Interviewer: The target is an ABM domain-containing protein from Actinomycetota: MAGFVQIIEMKTSRYDEVDKLTDEWRAQTQGRRATGRAMVTKDRDTPNTYVVVVEFPSHEAAMKNNDLPETAQFAEQMAKLCDAPPTFRNLDLEKVESD

The starting nanobody, numbered sequentially along its chain, is: QVQLVESGGGLVQAGGSLRLSCAASGRFFSLYAIGWFRQAPGKEREIVGAIGRGDRGTYYADSVRGRVTISRDYAQNTVYLQMNSLKPEDTAVYYCAAQFGIGNTGIYKEEKYKYWGQGTQVTVSS

The two are predicted to dock like this:
């Protein structure tokens, strides 16, 4: 199976509250989510804009995580803290290059 | 936190058409998948069809295949169920429902729908 990446873009002045929700979600789902590395970034050029890159071993693993009730609740609560609709990108990994 | 109100139900002759509306209030309407369900007297509630987040994908139950269309109007925060060639067996209370989630898998699964309207009666006479 090819690797999979989900990208989440949020525009929020309340990122500290989003971070707390993320911690709660991680605690609630320990051992049941198939997430790999997650990287949280803040856009240097656009205020209050965060991009989260979440790695999964496969599309199937990502869909399984998405289907957890806790994940749907977390995503909805996170969206309410945003100033504009967050975006979700669901991407098949085509290539990894390393130096 | 989305509230849903159905309208457009009523009495219609067999072979006729009816358009139901589901008006939504709440933030970020585009991030919800919207489903239409129906429940006839003495029967279990069943899905009629659904439209995915951002209008990505639709689902229609076999019992209504070719006779219904779901569409979404973002300017009015409304989802429509257009029903044509109505039959007496289409008589039911029709509900709209919403689910929030990532991606558009499982838009046909009733258990994933957290927000429900009060229902609107559709009666199809012979």
């Amino acid at each position: 199976m090819a690797g999979f990446v989900q990208i989440i873009e949020m525009k929020t002045s309340r990122y500290d509250e989003v971070d707390k929700l993320t911690d709660e979600w991680r605690a609630q789902t320990q051992g049941r989510r198939a997430t790999g590395r997650a990287m949280v970034t803040k856009d240097r050029d656009t205020p209050n804009t965060y991009v989260v890159v979440v790695e999964f071993p496969s599309h199937e693993a990502a869909m399984k995580n998405n289907d957890l009730p806790e994940t749907a609740q977390f995503a909805e609560q996170m969206a309410k803290l945003c100033d504009a609709p967050p975006t979700f990108r669901n991407l098949d990994l085509e290539k990894v290059e390393s130096d | 936190q989305v509230q849903l109100v159905e309208s457009g139900g009523g009495l219609v002759q067999a072979g006729g058409s009816l358009r139901l509306s589901c008006a939504a209030s709440g933030r970020f309407f585009s991030l919800y998948a919207i489903g239409w369900f129906r429940q006839a007297p003495g029967k279990e509630r069943e899905i009629v069809g659904a439209i995915g987040r951002g209008d990505r994908g639709t689902y229609y139950a076999d019992s209504v295949r070719g006779r219904v269309t779901i569409s979404r109007d973002y300017a009015q925060n409304t989802v429509y169920l257009q029903m044509n060639s109505l039959k007496p067996e289409d008589t039911a209370v029709y509900y709209c429902a919403a689910q929030f989630g990532i991606g558009n898998t499982g838009i046909y699964k009733e258990e994933k729908y957290k927000y429900w309207g009060q229902g609107t009666q559709v009666t199809v006479s012979s």

Designer: All the structures and outcomes here are computed, and none is measured.

Interviewer: What does the binder replacement p.Ile102Ser do?

Designer: Ile102, in CDR3, packs against the target's Asn66, Ala75 and Phe88, and its backbone hydrogen-bonds to Asn66. Predicted binding is weaker with serine. It keeps Phe88 and bonds to Gln6 and Asn90, but loses Asn66 and Ala75. The new bonds probably cannot repay the lost nonpolar packing.

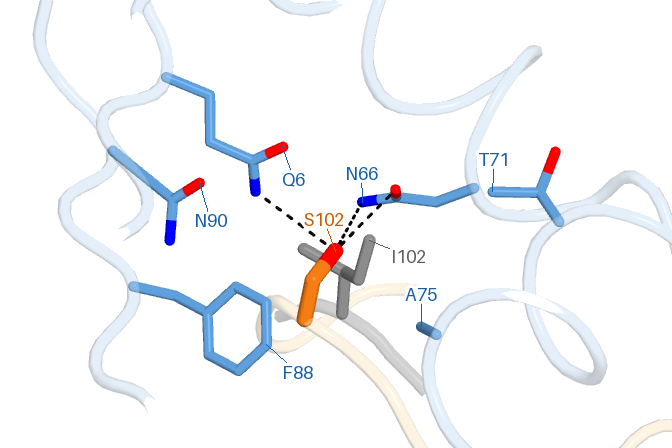
p.Ile102Ser near the target's Gln6, Asn66, Phe88 and Asn90, with the old side chain gray, the new one orange and target residues blue. Dashes in these pictures mark polar contacts in a single prediction; the discussion ignores those that don't recur across predictions.

Interviewer: And p.Thr105Tyr, further along that loop?

Designer: Thr105 rests on the target's Met63. Predicted binding is about the same. Tyrosine reaches Asp67 too, while the binder's Ile102 gains contact with Gln6 and its Lys109 forms a salt bridge with Asp67. These additions bring no clear benefit, so the starting design remains the template, the best so far.

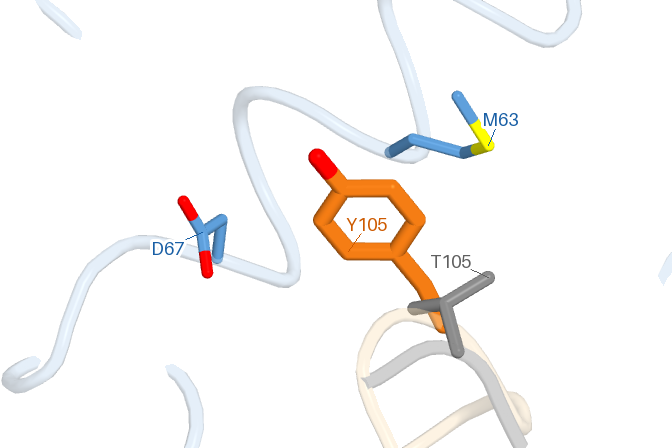
p.Thr105Tyr beside the target's Met63 and Asp67.

Interviewer: How about p.Ile102Pro?

Designer: This again removes the isoleucine lying against the target's Asn66, Ala75 and Phe88, and predicted binding weakens. Proline keeps Asn66 and Phe88 but loses Ala75 and the backbone hydrogen bond. Its ring lacks an amide hydrogen and restricts the backbone, which may suit this loop poorly.

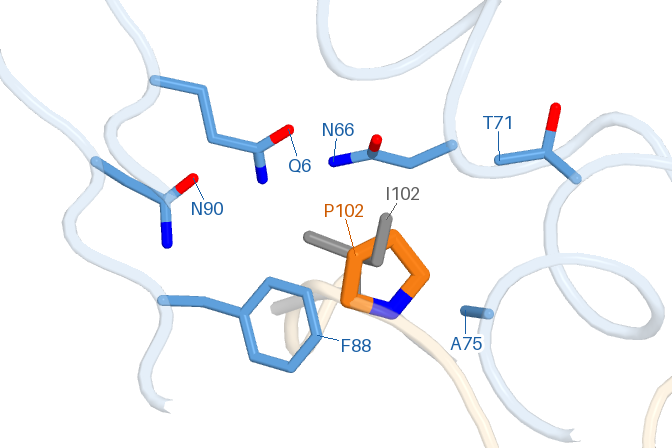
p.Ile102Pro with the target's Asn66, Ala75 and Phe88.

Interviewer: What about p.Gly103Ser, next door?

Designer: Gly103 only grazes the target's Asn90. Here predicted binding is stronger, and the variant becomes the template. Serine brushes Met63, Asn66 and Asn90, and the backbone of the binder's Ile102 now bonds to Asn90. Replacing a flexible glycine may help settle the loop against the target.

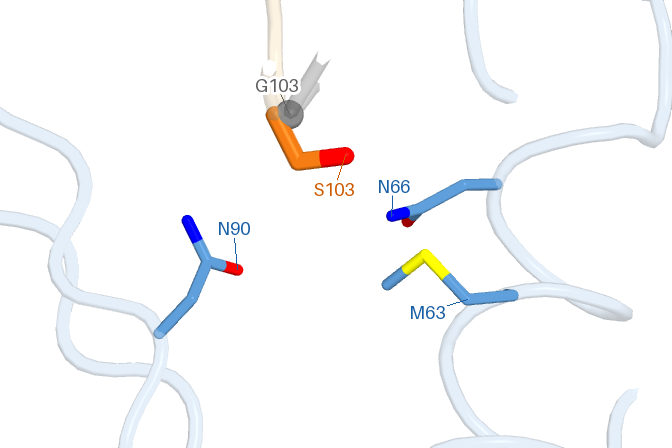
p.Gly103Ser among the target's Met63, Asn66 and Asn90.

Interviewer: In CDR1, what comes of p.Ser30Phe?

Designer: Ser30 has only a faint contact with the target's Pro85. The variant has weaker predicted binding. Phenylalanine finds no steady partner, and the binder's Leu31 loses Pro85, although its Gln1 gains Lys80. The ring may disturb the loop without burying itself.

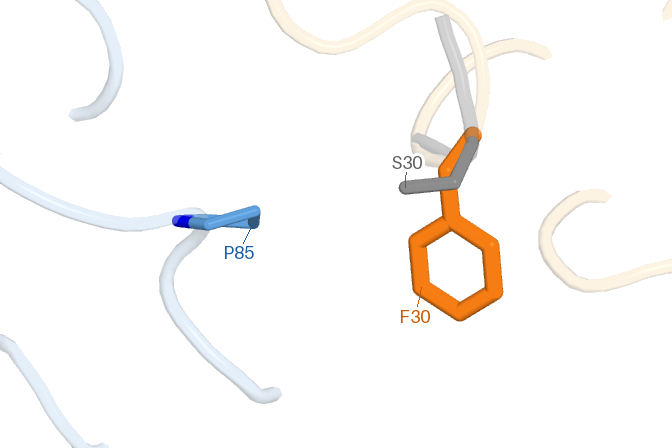
p.Ser30Phe near the target's Pro85.

Interviewer: Suppose p.Phe28Met comes with p.Thr105Val?

Designer: Phe28, in CDR1, nestles against the target's Ala79, Cys82, Ala84, Pro85 and Pro86, while Thr105 touches Met63. Predicted binding is far weaker, with no reliable pose to inspect. I suspect the loss of a rigid ring from that nonpolar patch, but the two replacements cannot be separated.

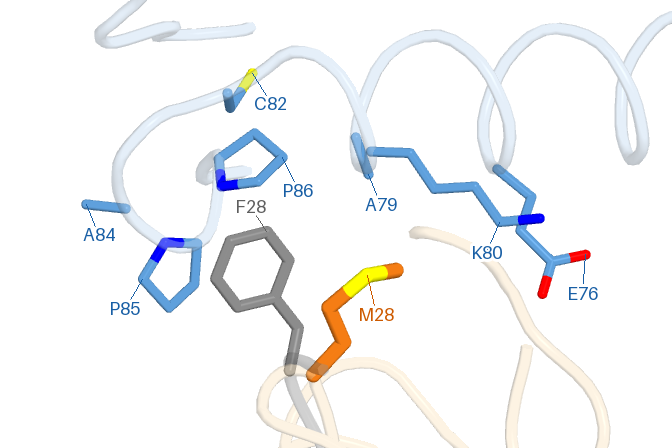
p.Phe28Met, laid onto the earlier design's pose, near the target's Ala79, Cys82, Ala84, Pro85 and Pro86.

Interviewer: And p.Phe28Val with p.Ser103Thr?

Designer: Phe28 covers that same patch, and Ser103 lightly touches the target's Met63, Asn66 and Asn90. Again, predicted binding is much weaker. The pose shifts, leaving Val28 against Glu76 and Thr103 just grazing Asn90. The binder's Leu31 trades Pro85 and Pro86 for Ala75, and its Phe100 loses Glu76. Valine may be too small to anchor CDR1, though threonine could contribute.

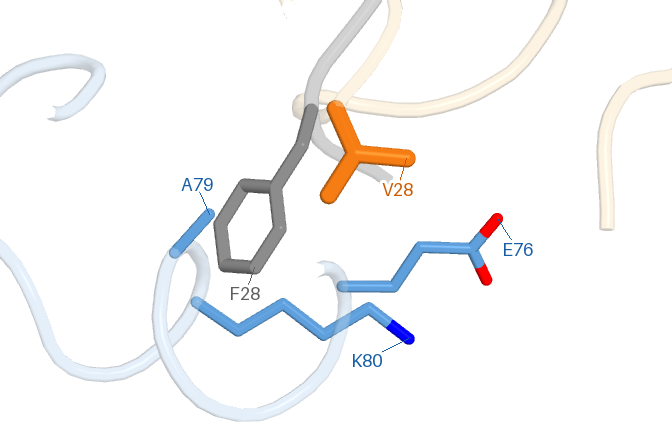
p.Phe28Val, with the old binder laid onto the new pose, near the target's Glu76, Ala79 and Lys80.

Interviewer: How does p.Arg27Lys fare alongside p.Ile102His?

Designer: Arg27, in CDR1, hydrogen-bonds to the backbone of the target's Cys82. Ile102 packs on Asn66, Ala75 and Phe88, with its backbone bond to Asn90. Predicted binding comes out weaker. Yet histidine keeps those contacts, and lysine keeps Cys82 while adding Lys80, so the contacts don't explain it. Burying a more polar side chain at 102 is one possible cost.

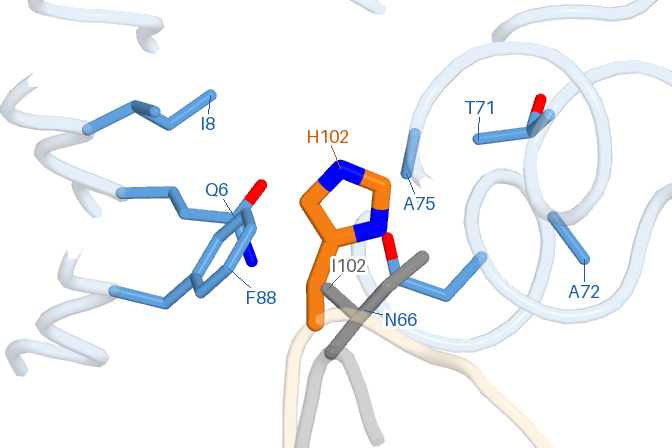
p.Ile102His with the target's Asn66, Ala75 and Phe88.

Interviewer: What happens in CDR2 with p.Arg53His?

Designer: Arg53 lies against the target's Phe88. Predicted binding is essentially unchanged, and the template stays. Histidine makes no lasting contact, which suggests that the arginine's packing contributes little.

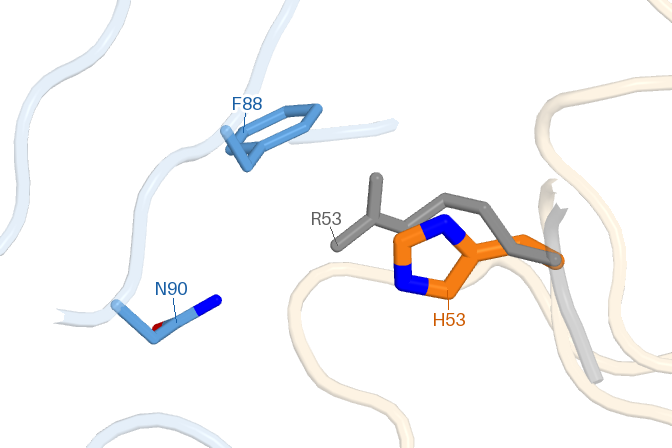
p.Arg53His near the target's Phe88 and Asn90.

Interviewer: And p.Arg53Phe together with p.Phe100Tyr?

Designer: Arg53 touches the target's Phe88, and Phe100, in CDR3, packs against Ala75, Glu76, Ala79 and Phe88. This pair makes predicted binding far weaker, and no trustworthy pose emerges. Tyrosine's hydroxyl may be hard to accommodate on a snug, largely nonpolar surface, but the new ring at 53 could also interfere.

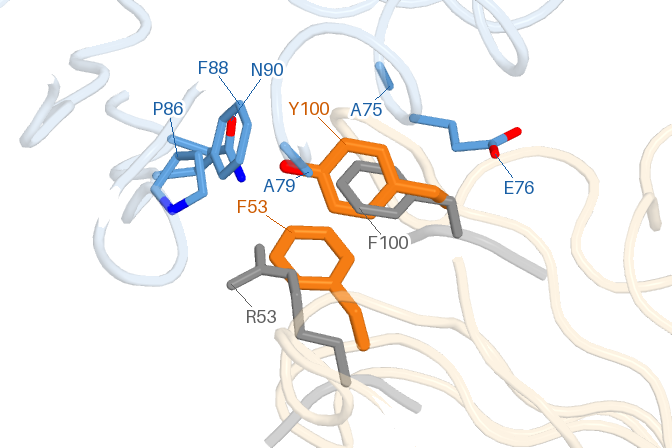
p.Phe100Tyr and p.Arg53Phe with the target's Ala75, Glu76, Ala79 and Phe88.

Interviewer: What does p.Leu31Asn do?

Designer: Leu31, in CDR1, leans on the target's Pro85 and Pro86. With asparagine, predicted binding is stronger, and this becomes the template. Asn31 exchanges that packing for a hydrogen bond to the backbone of Pro86. Proline's carbonyl can accept a bond from a side-chain amide, so even this nonpolar stretch offers a polar partner, which probably explains the gain.

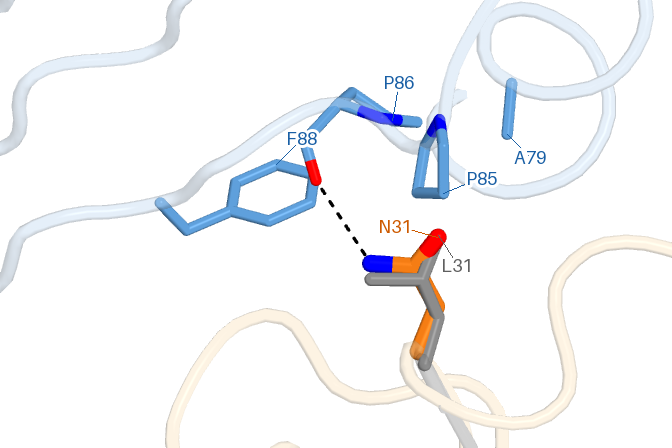
p.Leu31Asn beside the target's Pro85 and Pro86.

Interviewer: How about p.Thr105His with p.Tyr108Glu?

Designer: In this template, Thr105 touches the target's His59 and Met63 and bonds to His59, while Tyr108, also in CDR3, has no steady partner. Predicted binding strengthens, so both replacements are carried forward. His105 keeps Met63 and trades His59 for a hydrogen bond to Asp67. Glu108 stays unengaged, and the binder's Arg53 loses its packing on Phe88. The bond to the aspartate is a plausible reason, but neither replacement is tested alone.

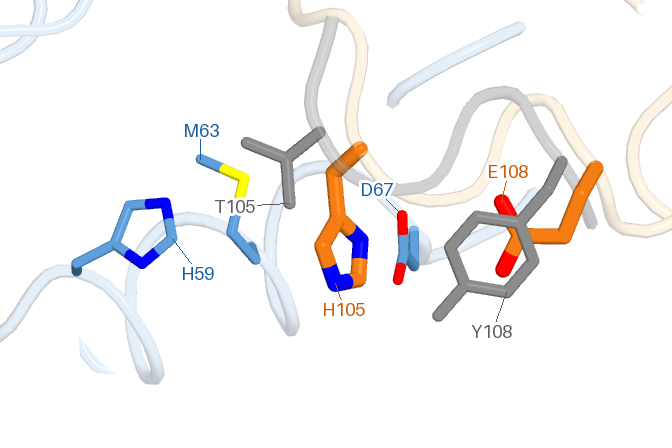
p.Thr105His and p.Tyr108Glu, with the target's His59, Met63 and Asp67.

Interviewer: What follows from p.Phe28Thr and p.Lys112Arg?

Designer: Phe28 still fills its patch from the target's Ala79 to Pro86, and Lys112, in CDR3, forms a salt bridge with Asp67. The result is far weaker predicted binding. Arginine preserves the bridge, whereas threonine merely brushes Pro85. That points toward the missing ring, as do the other variants at 28, although each includes a second replacement.

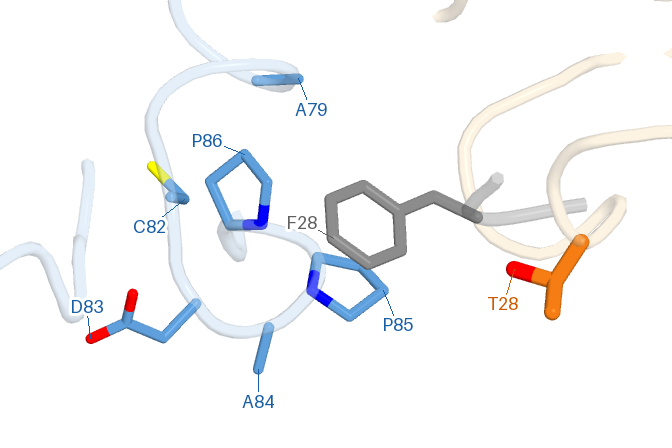
p.Phe28Thr against the target's Ala79, Cys82, Ala84, Pro85 and Pro86.

Interviewer: And p.Tyr115Val?

Designer: Tyr115, at the end of CDR3, both packs on the target's Glu76 and hydrogen-bonds to it. Predicted binding is weaker. Valine makes no steady contact, presumably because it has neither the reach nor the hydroxyl to engage the carboxylate.

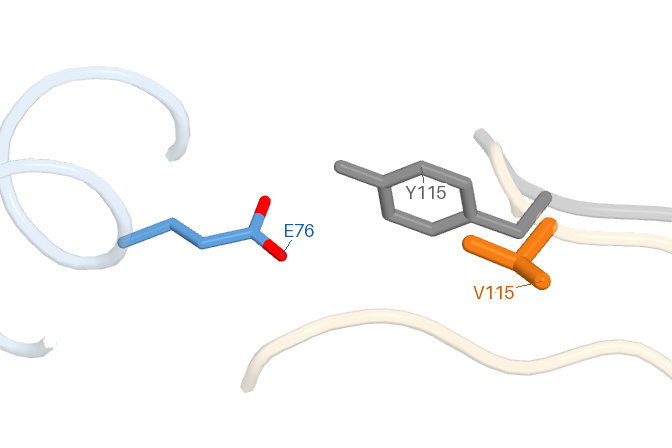
p.Tyr115Val near the target's Glu76.

Interviewer: What about p.Tyr32Ser with p.Ser103Ala?

Designer: Tyr32, in CDR1, also packs on and bonds to the target's Glu76, while Ser103 now rests on Met63. Predicted binding becomes much weaker, without a dependable pose. Serine at 32 is probably too short to reach the glutamate, and alanine removes a hydroxyl at 103. Either loss could matter.

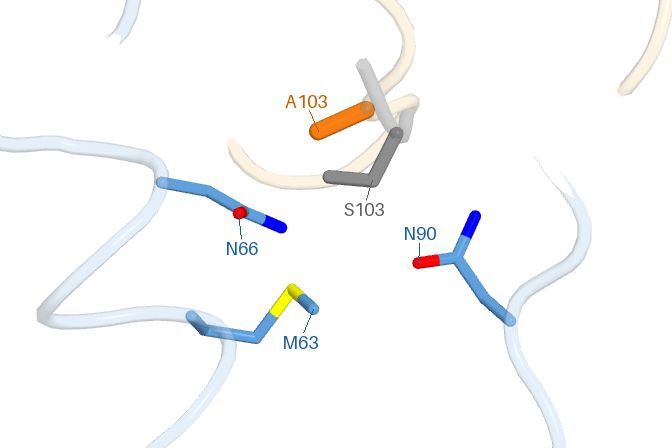
p.Ser103Ala, laid onto the earlier design's pose, near the target's Met63, Asn66 and Asn90.

Interviewer: How do p.Arg53Pro and p.Gly101Ala fare?

Designer: Arg53 now hydrogen-bonds to the backbone of the target's Phe88, and Gly101, in CDR3, skims the same residue. The pair gives stronger predicted binding and becomes the template. Neither new residue holds a steady contact. The binder's Ile102 also loses Ala75, its Ser103 loses Met63, and its Gln1 loses a bond to Glu76, so contacts don't account for the gain. Both replacements restrict the backbone and might hold the loops in a suitable shape.

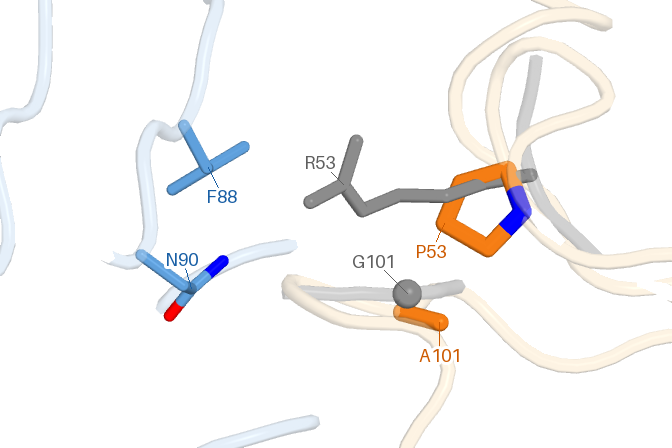
p.Arg53Pro and p.Gly101Ala near the target's Phe88 and Asn90.

Interviewer: And p.Arg27Asn with p.Ser103Thr?

Designer: Arg27 bonds to the backbone of the target's Cys82, and Ser103 now bonds to Asn66. Predicted binding holds about level, so the template stays. Asn27 has no steady contact. Thr103 keeps the bond and packs on Met63, Asn66 and Asn90, while the binder's Ile102 loses Asn66. Gains and losses may cancel, or both replacements may matter little.

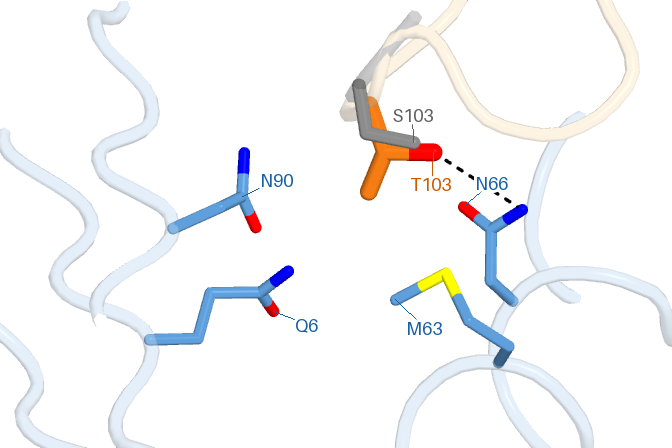
p.Ser103Thr among the target's Met63, Asn66 and Asn90.

Interviewer: Which design is best overall?

Designer: The one carrying p.Leu31Asn, p.Arg53Pro, p.Gly101Ala, p.Gly103Ser, p.Thr105His and p.Tyr108Glu. Its predicted binding is far stronger than the starting design's, and its interface is modelled with confidence.

Its sequence is: QVQLVESGGGLVQAGGSLRLSCAASGRFFSNYAIGWFRQAPGKEREIVGAIGPGDRGTYYADSVRGRVTISRDYAQNTVYLQMNSLKPEDTAVYYCAAQFAISNHGIEKEEKYKYWGQGTQVTVSS

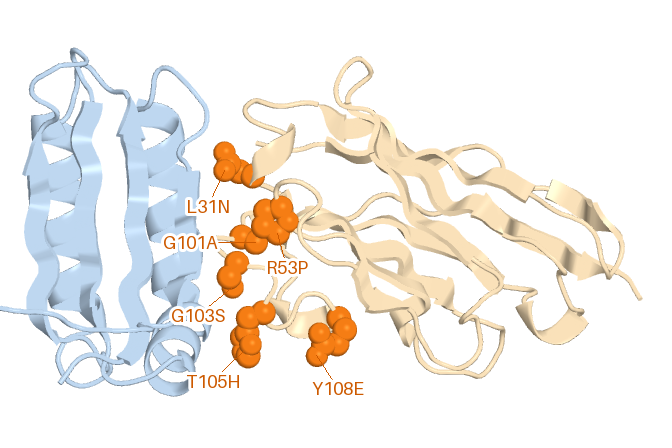
The final complex, with the target pale blue, the binder pale orange and the side chains that differ from the start as orange spheres.

Interviewer: What does this target want from a binder?

Designer: The predictions favor nonpolar anchors with polar contacts around them. The binder's Phe28 covers the patch from the target's Ala79 to Pro86, Phe100 lies across Ala75, Glu76, Ala79 and Phe88, and Ile102 packs on Asn66 and Phe88.

The target's acidic residues suit hydrogen-bond donors and positive charges. Glu76 takes the binder's Tyr32, Tyr115 and Lys114, and Asp67 takes His105 and Lys112. Asparagine at 31 reaches the backbone of the target's Pro86, and a small hydroxyl side chain at 103 bonds to Asn66. Position 53 needs no direct contact, and proline there is favored together with alanine at 101.

The predictions argue against serine or proline at 102, phenylalanine at 30 and valine at 115. On the less certain evidence of paired replacements, they also disfavor removing the ring at 28 or 32, adding a hydroxyl at 100, or placing histidine at 102.